The target was the imidazole glycerol phosphate synthase subunit HisH from Coriobacteriia.

Target sequence: MANAPTIAVIDYHKGNLSSVARGLARAGAEALVTDDPAQIRTADALVLPGVGSFYDAIAFMRESGQDEAVLDAVRGGAGVPFLGICLGLQLLFERGGEGVPTDGAAVESADSYGAGLAPGTVFEAEGRRWVRGLGLLHGSCTVLPSRRLKVPHVGWDQVHLTHSGSRHPLLQGFAEGTNVYFTHSYAVETDIDPSDAVALTHYARNFASVVCRGNLYGCQFHPEKSSAHGHQILENFVALARLSKGLE

Starting nanobody (VHH), numbered sequentially along the chain: QVQLVESGGGLVQAGGSLRLSCAASGSIFSRYFMGWYRQAPGKQRELVAVIREDGITSYADSVEGRSTISSDNAKNTVYLQLSSLKPEDTAVYYCNALVTLPSNPNKLYDYWGQGTQVTVSS

Modelled complex:
Amino acid sequence: MANAPTIAVIDYHKGNLSSVARGLARAGAEALVTDDPAQIRTADALVLPGVGSFYDAIAFMRESGQDEAVLDAVRGGAGVPFLGICLGLQLLFERGGEGVPTDGAAVESADSYGAGLAPGTVFEAEGRRWVRGLGLLHGSCTVLPSRRLKVPHVGWDQVHLTHSGSRHPLLQGFAEGTNVYFTHSYAVETDIDPSDAVALTHYARNFASVVCRGNLYGCQFHPEKSSAHGHQILENFVALARLSKGLE
Amino acid sequence: QVQLVESGGGLVQAGGSLRLSCAASGSIFSRYFMGWYRQAPGKQRELVAVIREDGITSYADSVEGRSTISSDNAKNTVYLQLSSLKPEDTAVYYCNALVTLPSNPNKLYDYWGQGTQVTVSS
Repeated sequence: MANAPTIAVIDYHKGNLSSVARGLARAGAEALVTDDPAQIRTADALVLPGVGSFYDAIAFMRESGQDEAVLDAVRGGAGVPFLGICLGLQLLFERGGEGVPTDGAAVESADSYGAGLAPGTVFEAEGRRWVRGLGLLHGSCTVLPSRRLKVPHVGWDQVHLTHSGSRHPLLQGFAEGTNVYFTHSYAVETDIDPSDAVALTHYARNFASVVCRGNLYGCQFHPEKSSAHGHQILENFVALARLSKGLE
Repeated sequence: QVQLVESGGGLVQAGGSLRLSCAASGSIFSRYFMGWYRQAPGKQRELVAVIREDGITSYADSVEGRSTISSDNAKNTVYLQLSSLKPEDTAVYYCNALVTLPSNPNKLYDYWGQGTQVTVSS
């Protein structure tokens, strides 16, 4: 019988999940790659990996019922730990601009962030089209400015810990200024709640590279591809999952 | 709101030193980071150095060992001392502040200065 936490790696049918699953297994979890909402609702913790566009990912999650399963699993006093990786960090937020259909109907929203709209809903606010994300964290995900820089941001870059980040269990053993592997064209804006930004990185603009609120975590980089320092984050997440389950 | 006032740029001989200053005016509730970035012609803007309110610093590899960032928190001012300057250090240097404001302490604000030119002649 395994004493490891079961961590659902959510499969929204975009890309290769093997590196994430292998990283979690090396960190001591039973990694379960799944698209099944029932398995998402019953897992000890969740990982939402990050490939594809914001719109394509959240639309699939809406059509499959994964969006509701995630929300059911993470909300409330018994909410399980959640880690979003790359696009998965971005999907935590209220709205994103990537891949938004430019034609068809869009809902007018009285609130700029689409409060009350279901994940995947296309809406207009502030003179542009947005897609509603999971809406678990306040903020927007927009493209990195590309005028004088290559986009996507690809390669190793430094992570700068906020005061709260330097003390957070997710980042135990992770040093200020550590280089990690990035590959992304979009990032969260500074409209994020400042207390949710536990690390920042600069490429084209400043953006939160690690976010934490309660049981919700996210990395804009790929910890599964970031050598020993990235693996440390996966180990810390598995430890948080054990603690949440009562296995430690 | 916050305004960043930069000073100390100019022309300097290779091997020389330069001290940049950046003063933040206006009311700040929390100061997350202040720092310096630079942009050479035809290149992307890159980090030079950053300092957290509690004094923790971080440096780009290209200037580590040749630069010191420091702050006067009472004046909301940061300084960048560059030494052993090379022609490759020629760039516009920008001050940046990531802060919250008393008017809205629940929003992170990203302020940039107008930049100051540093030119290192060989």

Every structure and binding outcome here comes from computational prediction rather than measurement.

## Variant 1: D54E/I56V/D110E

In the binder's CDR2, D54 hydrogen-bonded to target H163 and I56 grazed target E176. In CDR3, D110 hydrogen-bonded to target N206. Built from the starting design, the D54E/I56V/D110E variant was predicted to be the far weaker binder, and the start remained the baseline.

The variant had no reliable pose from which to read contacts. Glutamate keeps the charge of aspartate but reaches farther, which may have misplaced the hydrogen-bonding groups, although the loss could not be assigned to any one substitution.

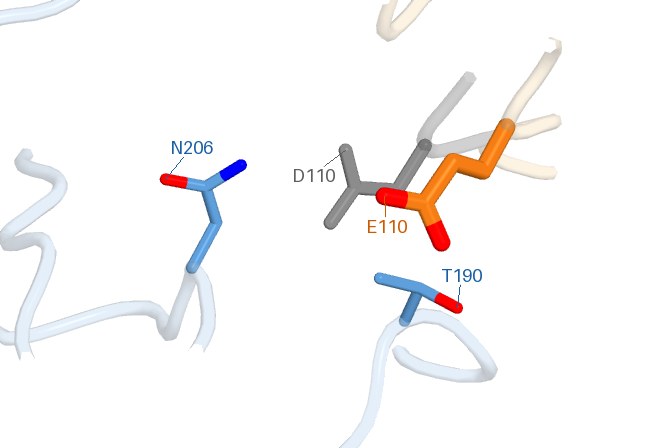
D110E near target T190 and N206, with the old side chain gray, the new one orange and target residues blue, as in all close-ups. These views use one predicted model apiece and draw its polar contacts as dashes; the text follows the consensus of the predictions, so the two can differ.

## Variant 2: L98I

Binder L98, in CDR3, packed against N206 on a target strand. L98I made the nanobody bind better in the prediction, and it entered the baseline.

I98 kept the N206 contact and also reached target L200. Isoleucine is as large and nonpolar as leucine but branches closer to the backbone, and that shape probably fitted better against the hydrophobic side chain of L200.

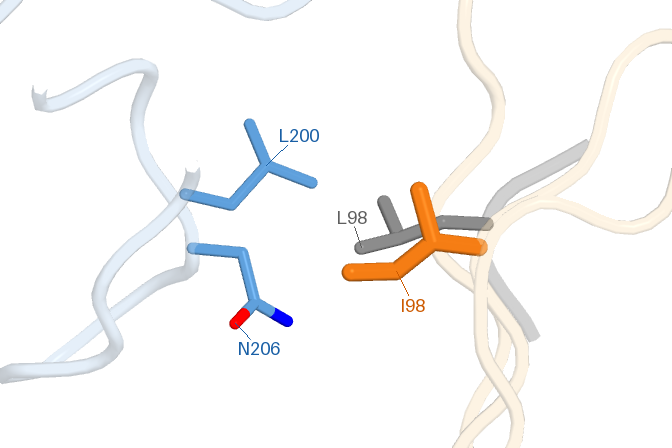
L98I with target L200 and N206.

## Variant 3: E53D/K107R

Binder E53, in CDR2, had no persistent contact with the target, while K107, in CDR3, only brushed target T190, I192 and P194. Together, E53D/K107R favored predicted binding, and both substitutions were carried forward.

D53 still made no lasting contact, but R107 packed against target D191. Elsewhere, binder R52 lost a hydrogen bond to target S166. Arginine's broad, positively charged end may have suited the acidic loop residue, but the two substitutions were never tested apart.

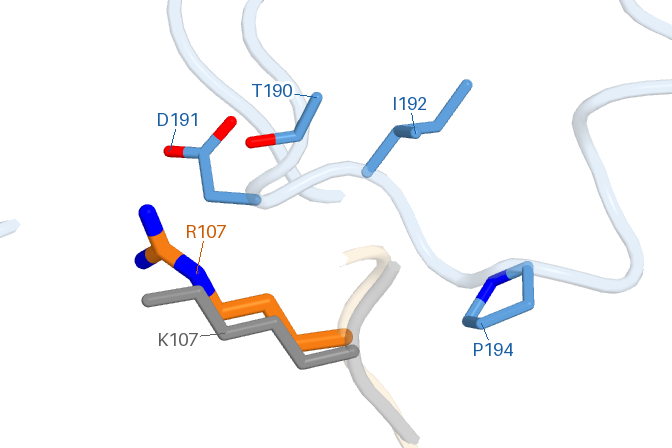
K107R with target T190, D191, I192 and P194.

## Variant 4: S58N

Binder S58, in CDR2, rested against target E176. S58N was flagged for a large loss of predicted affinity and was dropped.

N58 hydrogen-bonded to target Q158 and packed on H160, but no longer lay against E176. The longer amide may have fitted poorly where a small hydroxyl had sat. Gaining a hydrogen bond was evidently not enough to improve the design.

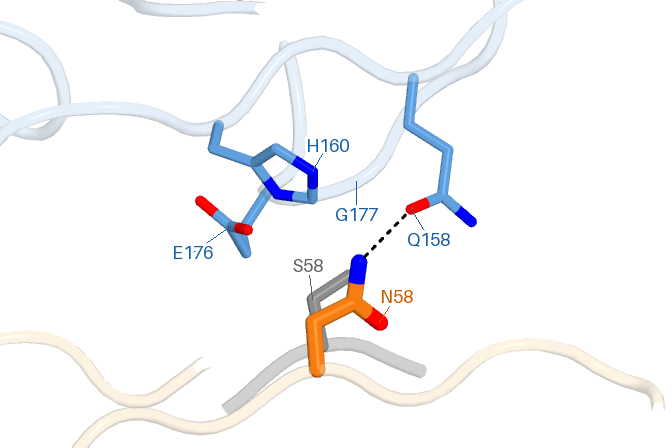
S58N with target Q158, H160, E176 and G177.

## Variant 5: D54G

In the current baseline, binder D54 made only light contact with H163, on a target helix. With D54G, predicted binding was sharply down, so the aspartate stayed.

No dependable pose emerged. The light contact alone did not explain so large a loss. Glycine removes the carboxylate and frees the backbone, so D54 may have helped to hold the shape of CDR2 as well as offering H163 a polar partner.

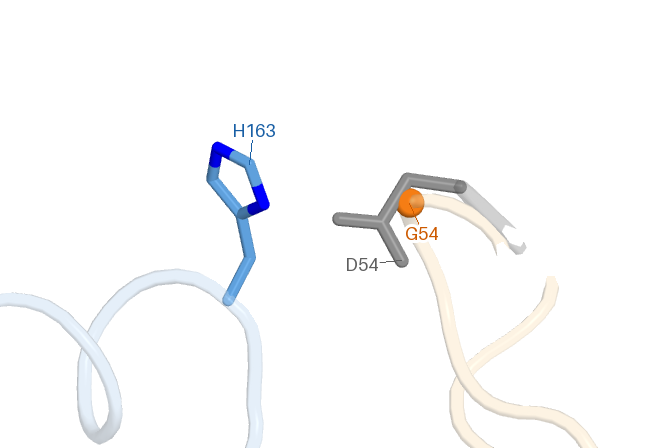
D54G beside target H163, with the variant laid onto the earlier design's pose.

## Variant 6: Y32F/R52Y/R107V

Binder Y32, in CDR1, packed on target T162 and P194. R52, in CDR2, hydrogen-bonded to the backbone of target L161 and T162 and lay against T162 and H163, while R107 contacted target D191. The Y32F/R52Y/R107V variant was modelled as a far weaker binder than the baseline and was set aside.

Its position on the target was uncertain. Tyrosine cannot reproduce arginine's array of hydrogen-bond donors, and valine offers an aspartate no complementary charge. Either change, or the hydroxyl lost at position 32, could have contributed.

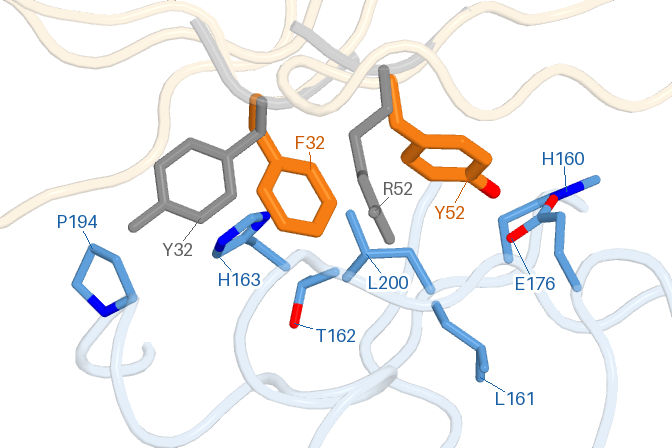
R52Y and Y32F with target H160, L161, T162, H163, E176, P194 and L200, the variant laid onto the earlier design's pose.

## Variant 7: F33T

Binder F33, in CDR1, packed across target H160, L161, T162 and L200. F33T made the nanobody bind far worse in the prediction, and it was not kept.

The variant could not be placed with confidence. Threonine is much shorter and more polar than phenylalanine, and probably left this surface without enough hydrophobic cover.

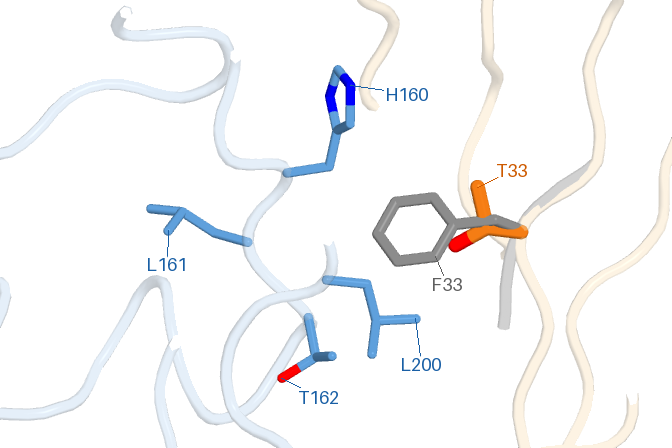
F33T with target H160, L161, T162 and L200, the variant laid onto the earlier design's pose.

## Variant 8: D110S

Binder D110 both hydrogen-bonded to target N206 and packed against it. D110S, within CDR3, strongly disfavored predicted binding, and the baseline stood.

S110 retained a hydrogen bond to N206 but lost the packing, while binder R52 regained its bond to target S166. A small, neutral hydroxyl appeared to be a poor replacement for the carboxylate, though the modest change in contacts did not fully account for the size of the drop.

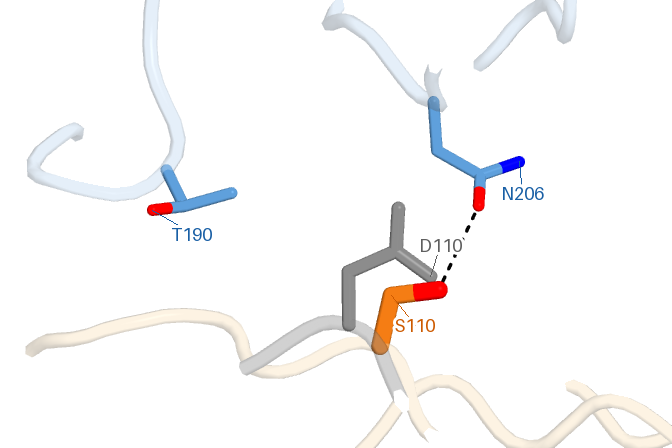
D110S with target T190 and N206.

## Variant 9: L108W

Binder L108, in CDR3, formed a backbone-to-backbone hydrogen bond with target T190 and packed on T190 and P194. L108W was flagged for a gain in predicted affinity and joined the baseline.

W108 preserved those contacts and extended to target A197 and L200, and the neighboring binder residue R107 gained a hydrogen bond to T190. The large indole probably helped by covering more of this nonpolar patch while leaving the backbone pairing intact.

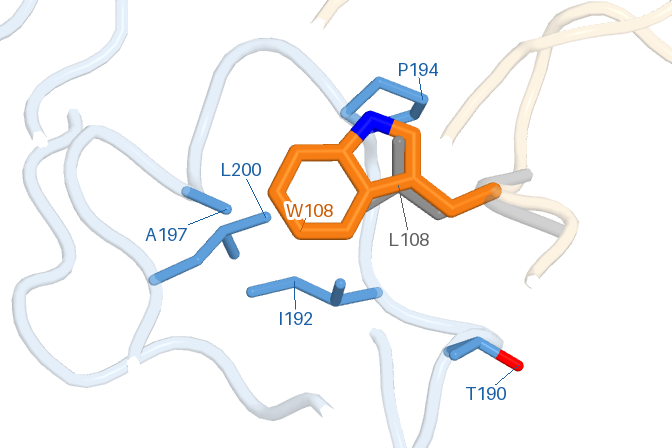
L108W with target T190, I192, P194, A197 and L200.

## Variant 10: S30R

Binder S30, in CDR1, had no consistent target contact. The prediction for S30R was that binding was down, so serine was retained.

R30 only skimmed target H163. A long, charged side chain without a firm partner may have had little to offer, but the contacts gave no clear cause for the decline.

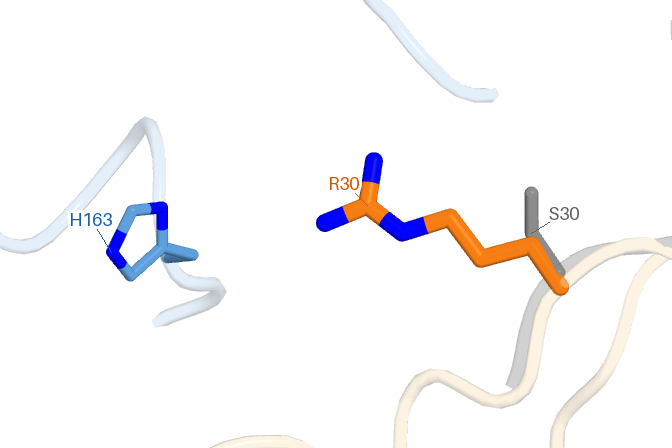
S30R with target H163.

## Variant 11: F33L/W108L

Binder F33 now packed on target H160, T162 and L200, while W108 covered target T190, P194, A197 and L200. Built from that baseline, the F33L/W108L variant was the weaker predicted binder and was not adopted.

L33 held H160 and L200 but lost T162. L108 kept the backbone bond to T190 and packed on T190, I192 and P194, giving up A197 and L200. Replacing both aromatic rings probably thinned the packing. The reversal at 108 undid an earlier gain, so the effect of F33L itself remained unclear.

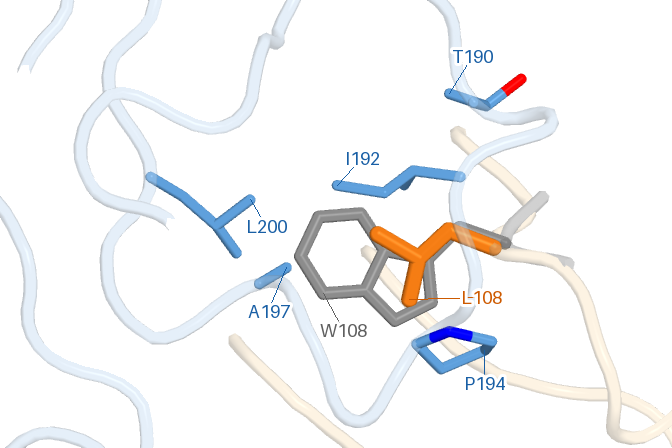
W108L with target T190, I192, P194, A197 and L200.

## Variant 12: Y59S/I98T/R107H

Binder Y59, in CDR2, made a backbone hydrogen bond to target Q158, and I98 packed on target L200 and N206. R107 hydrogen-bonded to target T190 and lay against T190 and D191. Y59S/I98T/R107H made predicted binding far worse, and none of the three was carried forward.

The prediction gave no trustworthy arrangement of the complex. Threonine would put a hydroxyl beside nonpolar L200, histidine lacks arginine's reach and dependable charge, and serine removes a ring that may have supported CDR2. Their separate costs were unknown.

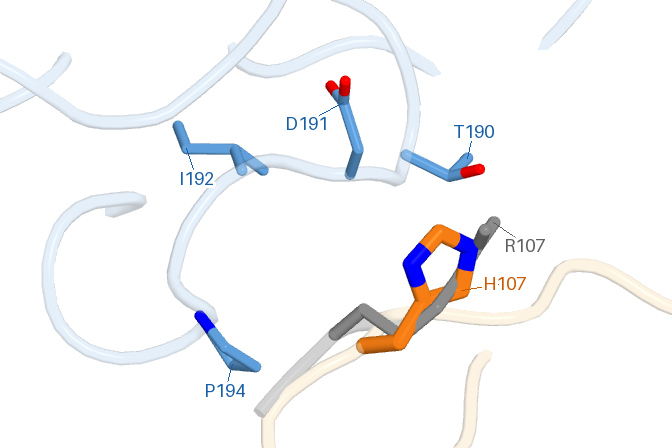
R107H with target T190, D191, I192 and P194.

## Variant 13: Y32I/F33L/W108L

Binder Y32 by now touched target T162 and P194 only lightly. F33 packed on target H160, T162 and L200, and W108 on T190, P194, A197 and L200. The combination Y32I/F33L/W108L favored predicted binding and became the baseline.

I32 lightly touched T162 and L200, while L33 and L108 made the same contacts as in variant 11. Binder S58 gained a hydrogen bond to target H160, and R52 lost its bond to the T162 backbone.

This variant differed from variant 11 only by Y32I, so that substitution turned a predicted loss into a gain in the presence of the two leucines. Its own faint contacts did not explain this. The smaller, branched side chain may have let CDR1 and CDR2 settle differently, but it was never tested alongside F33 or W108.

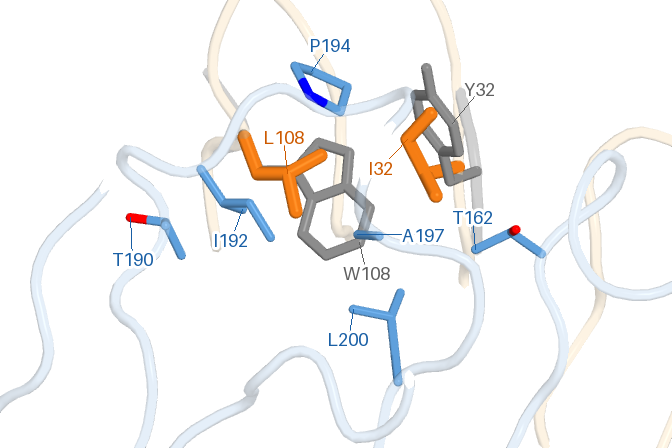
W108L and Y32I with target T162, T190, I192, P194, A197 and L200.

## Variant 14: D110S

In the new baseline, binder D110 still hydrogen-bonded to and packed against target N206. D110S was flagged for a loss of predicted affinity and was discarded.

S110 again kept a hydrogen bond without the packing, and this time binder N96 also lost its hydrogen bond to N206. Together with variant 8, this suggested that aspartate fitted the polar site around N206 better than serine in both backgrounds.

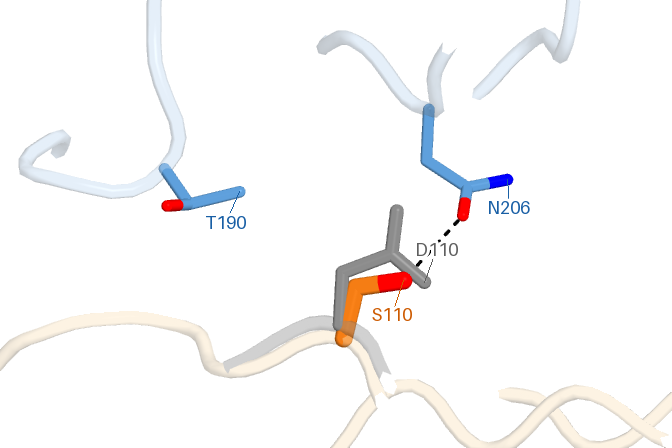
D110S with target T190 and N206.

## The final design and what the target wants

Variant 13 was the best design overall, differing from the start by Y32I/F33L/E53D/L98I/K107R. It was predicted to bind far better than the start, with a confidently modelled interface.

Final sequence: QVQLVESGGGLVQAGGSLRLSCAASGSIFSRILMGWYRQAPGKQRELVAVIRDDGITSYADSVEGRSTISSDNAKNTVYLQLSSLKPEDTAVYYCNAIVTLPSNPNRLYDYWGQGTQVTVSS

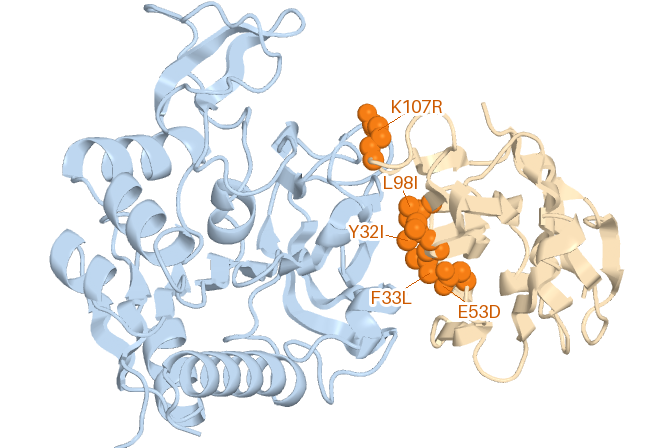
The whole final complex, with the target pale blue, the binder pale orange and the side chains that differ from the start as orange spheres.

The predictions favored hydrophobic side chains over target H160, P194 and L200. At binder position 98, isoleucine was preferred to leucine. Position 33 accepted phenylalanine, or leucine in the final combination with I32, but not threonine. At 108, tryptophan beat leucine as a single substitution, yet leucine served in the final design, and both kept the backbone bond to target T190.

Around that packing, the predictions favored specific polar partners. In CDR2, these were R52 at the target's L161 backbone and S166, D54 at H163, and a small S58 at H160 and E176. In CDR3, they were R107 at target T190 and D191, and N96 and D110 at N206. The support for the two arginines came only from combined substitutions. Binder N96 was never varied, nor were V50 on target H160, T100 on P194, Q44 on L149, or Y37 and W112 on H202.

The predictions argued against arginine at binder position 30, threonine at 33, glycine at 54, asparagine at 58 and serine at 110. They also favored judging positions 32, 33 and 108 together, since a pair of substitutions that lost ground without Y32I was part of the best design with it.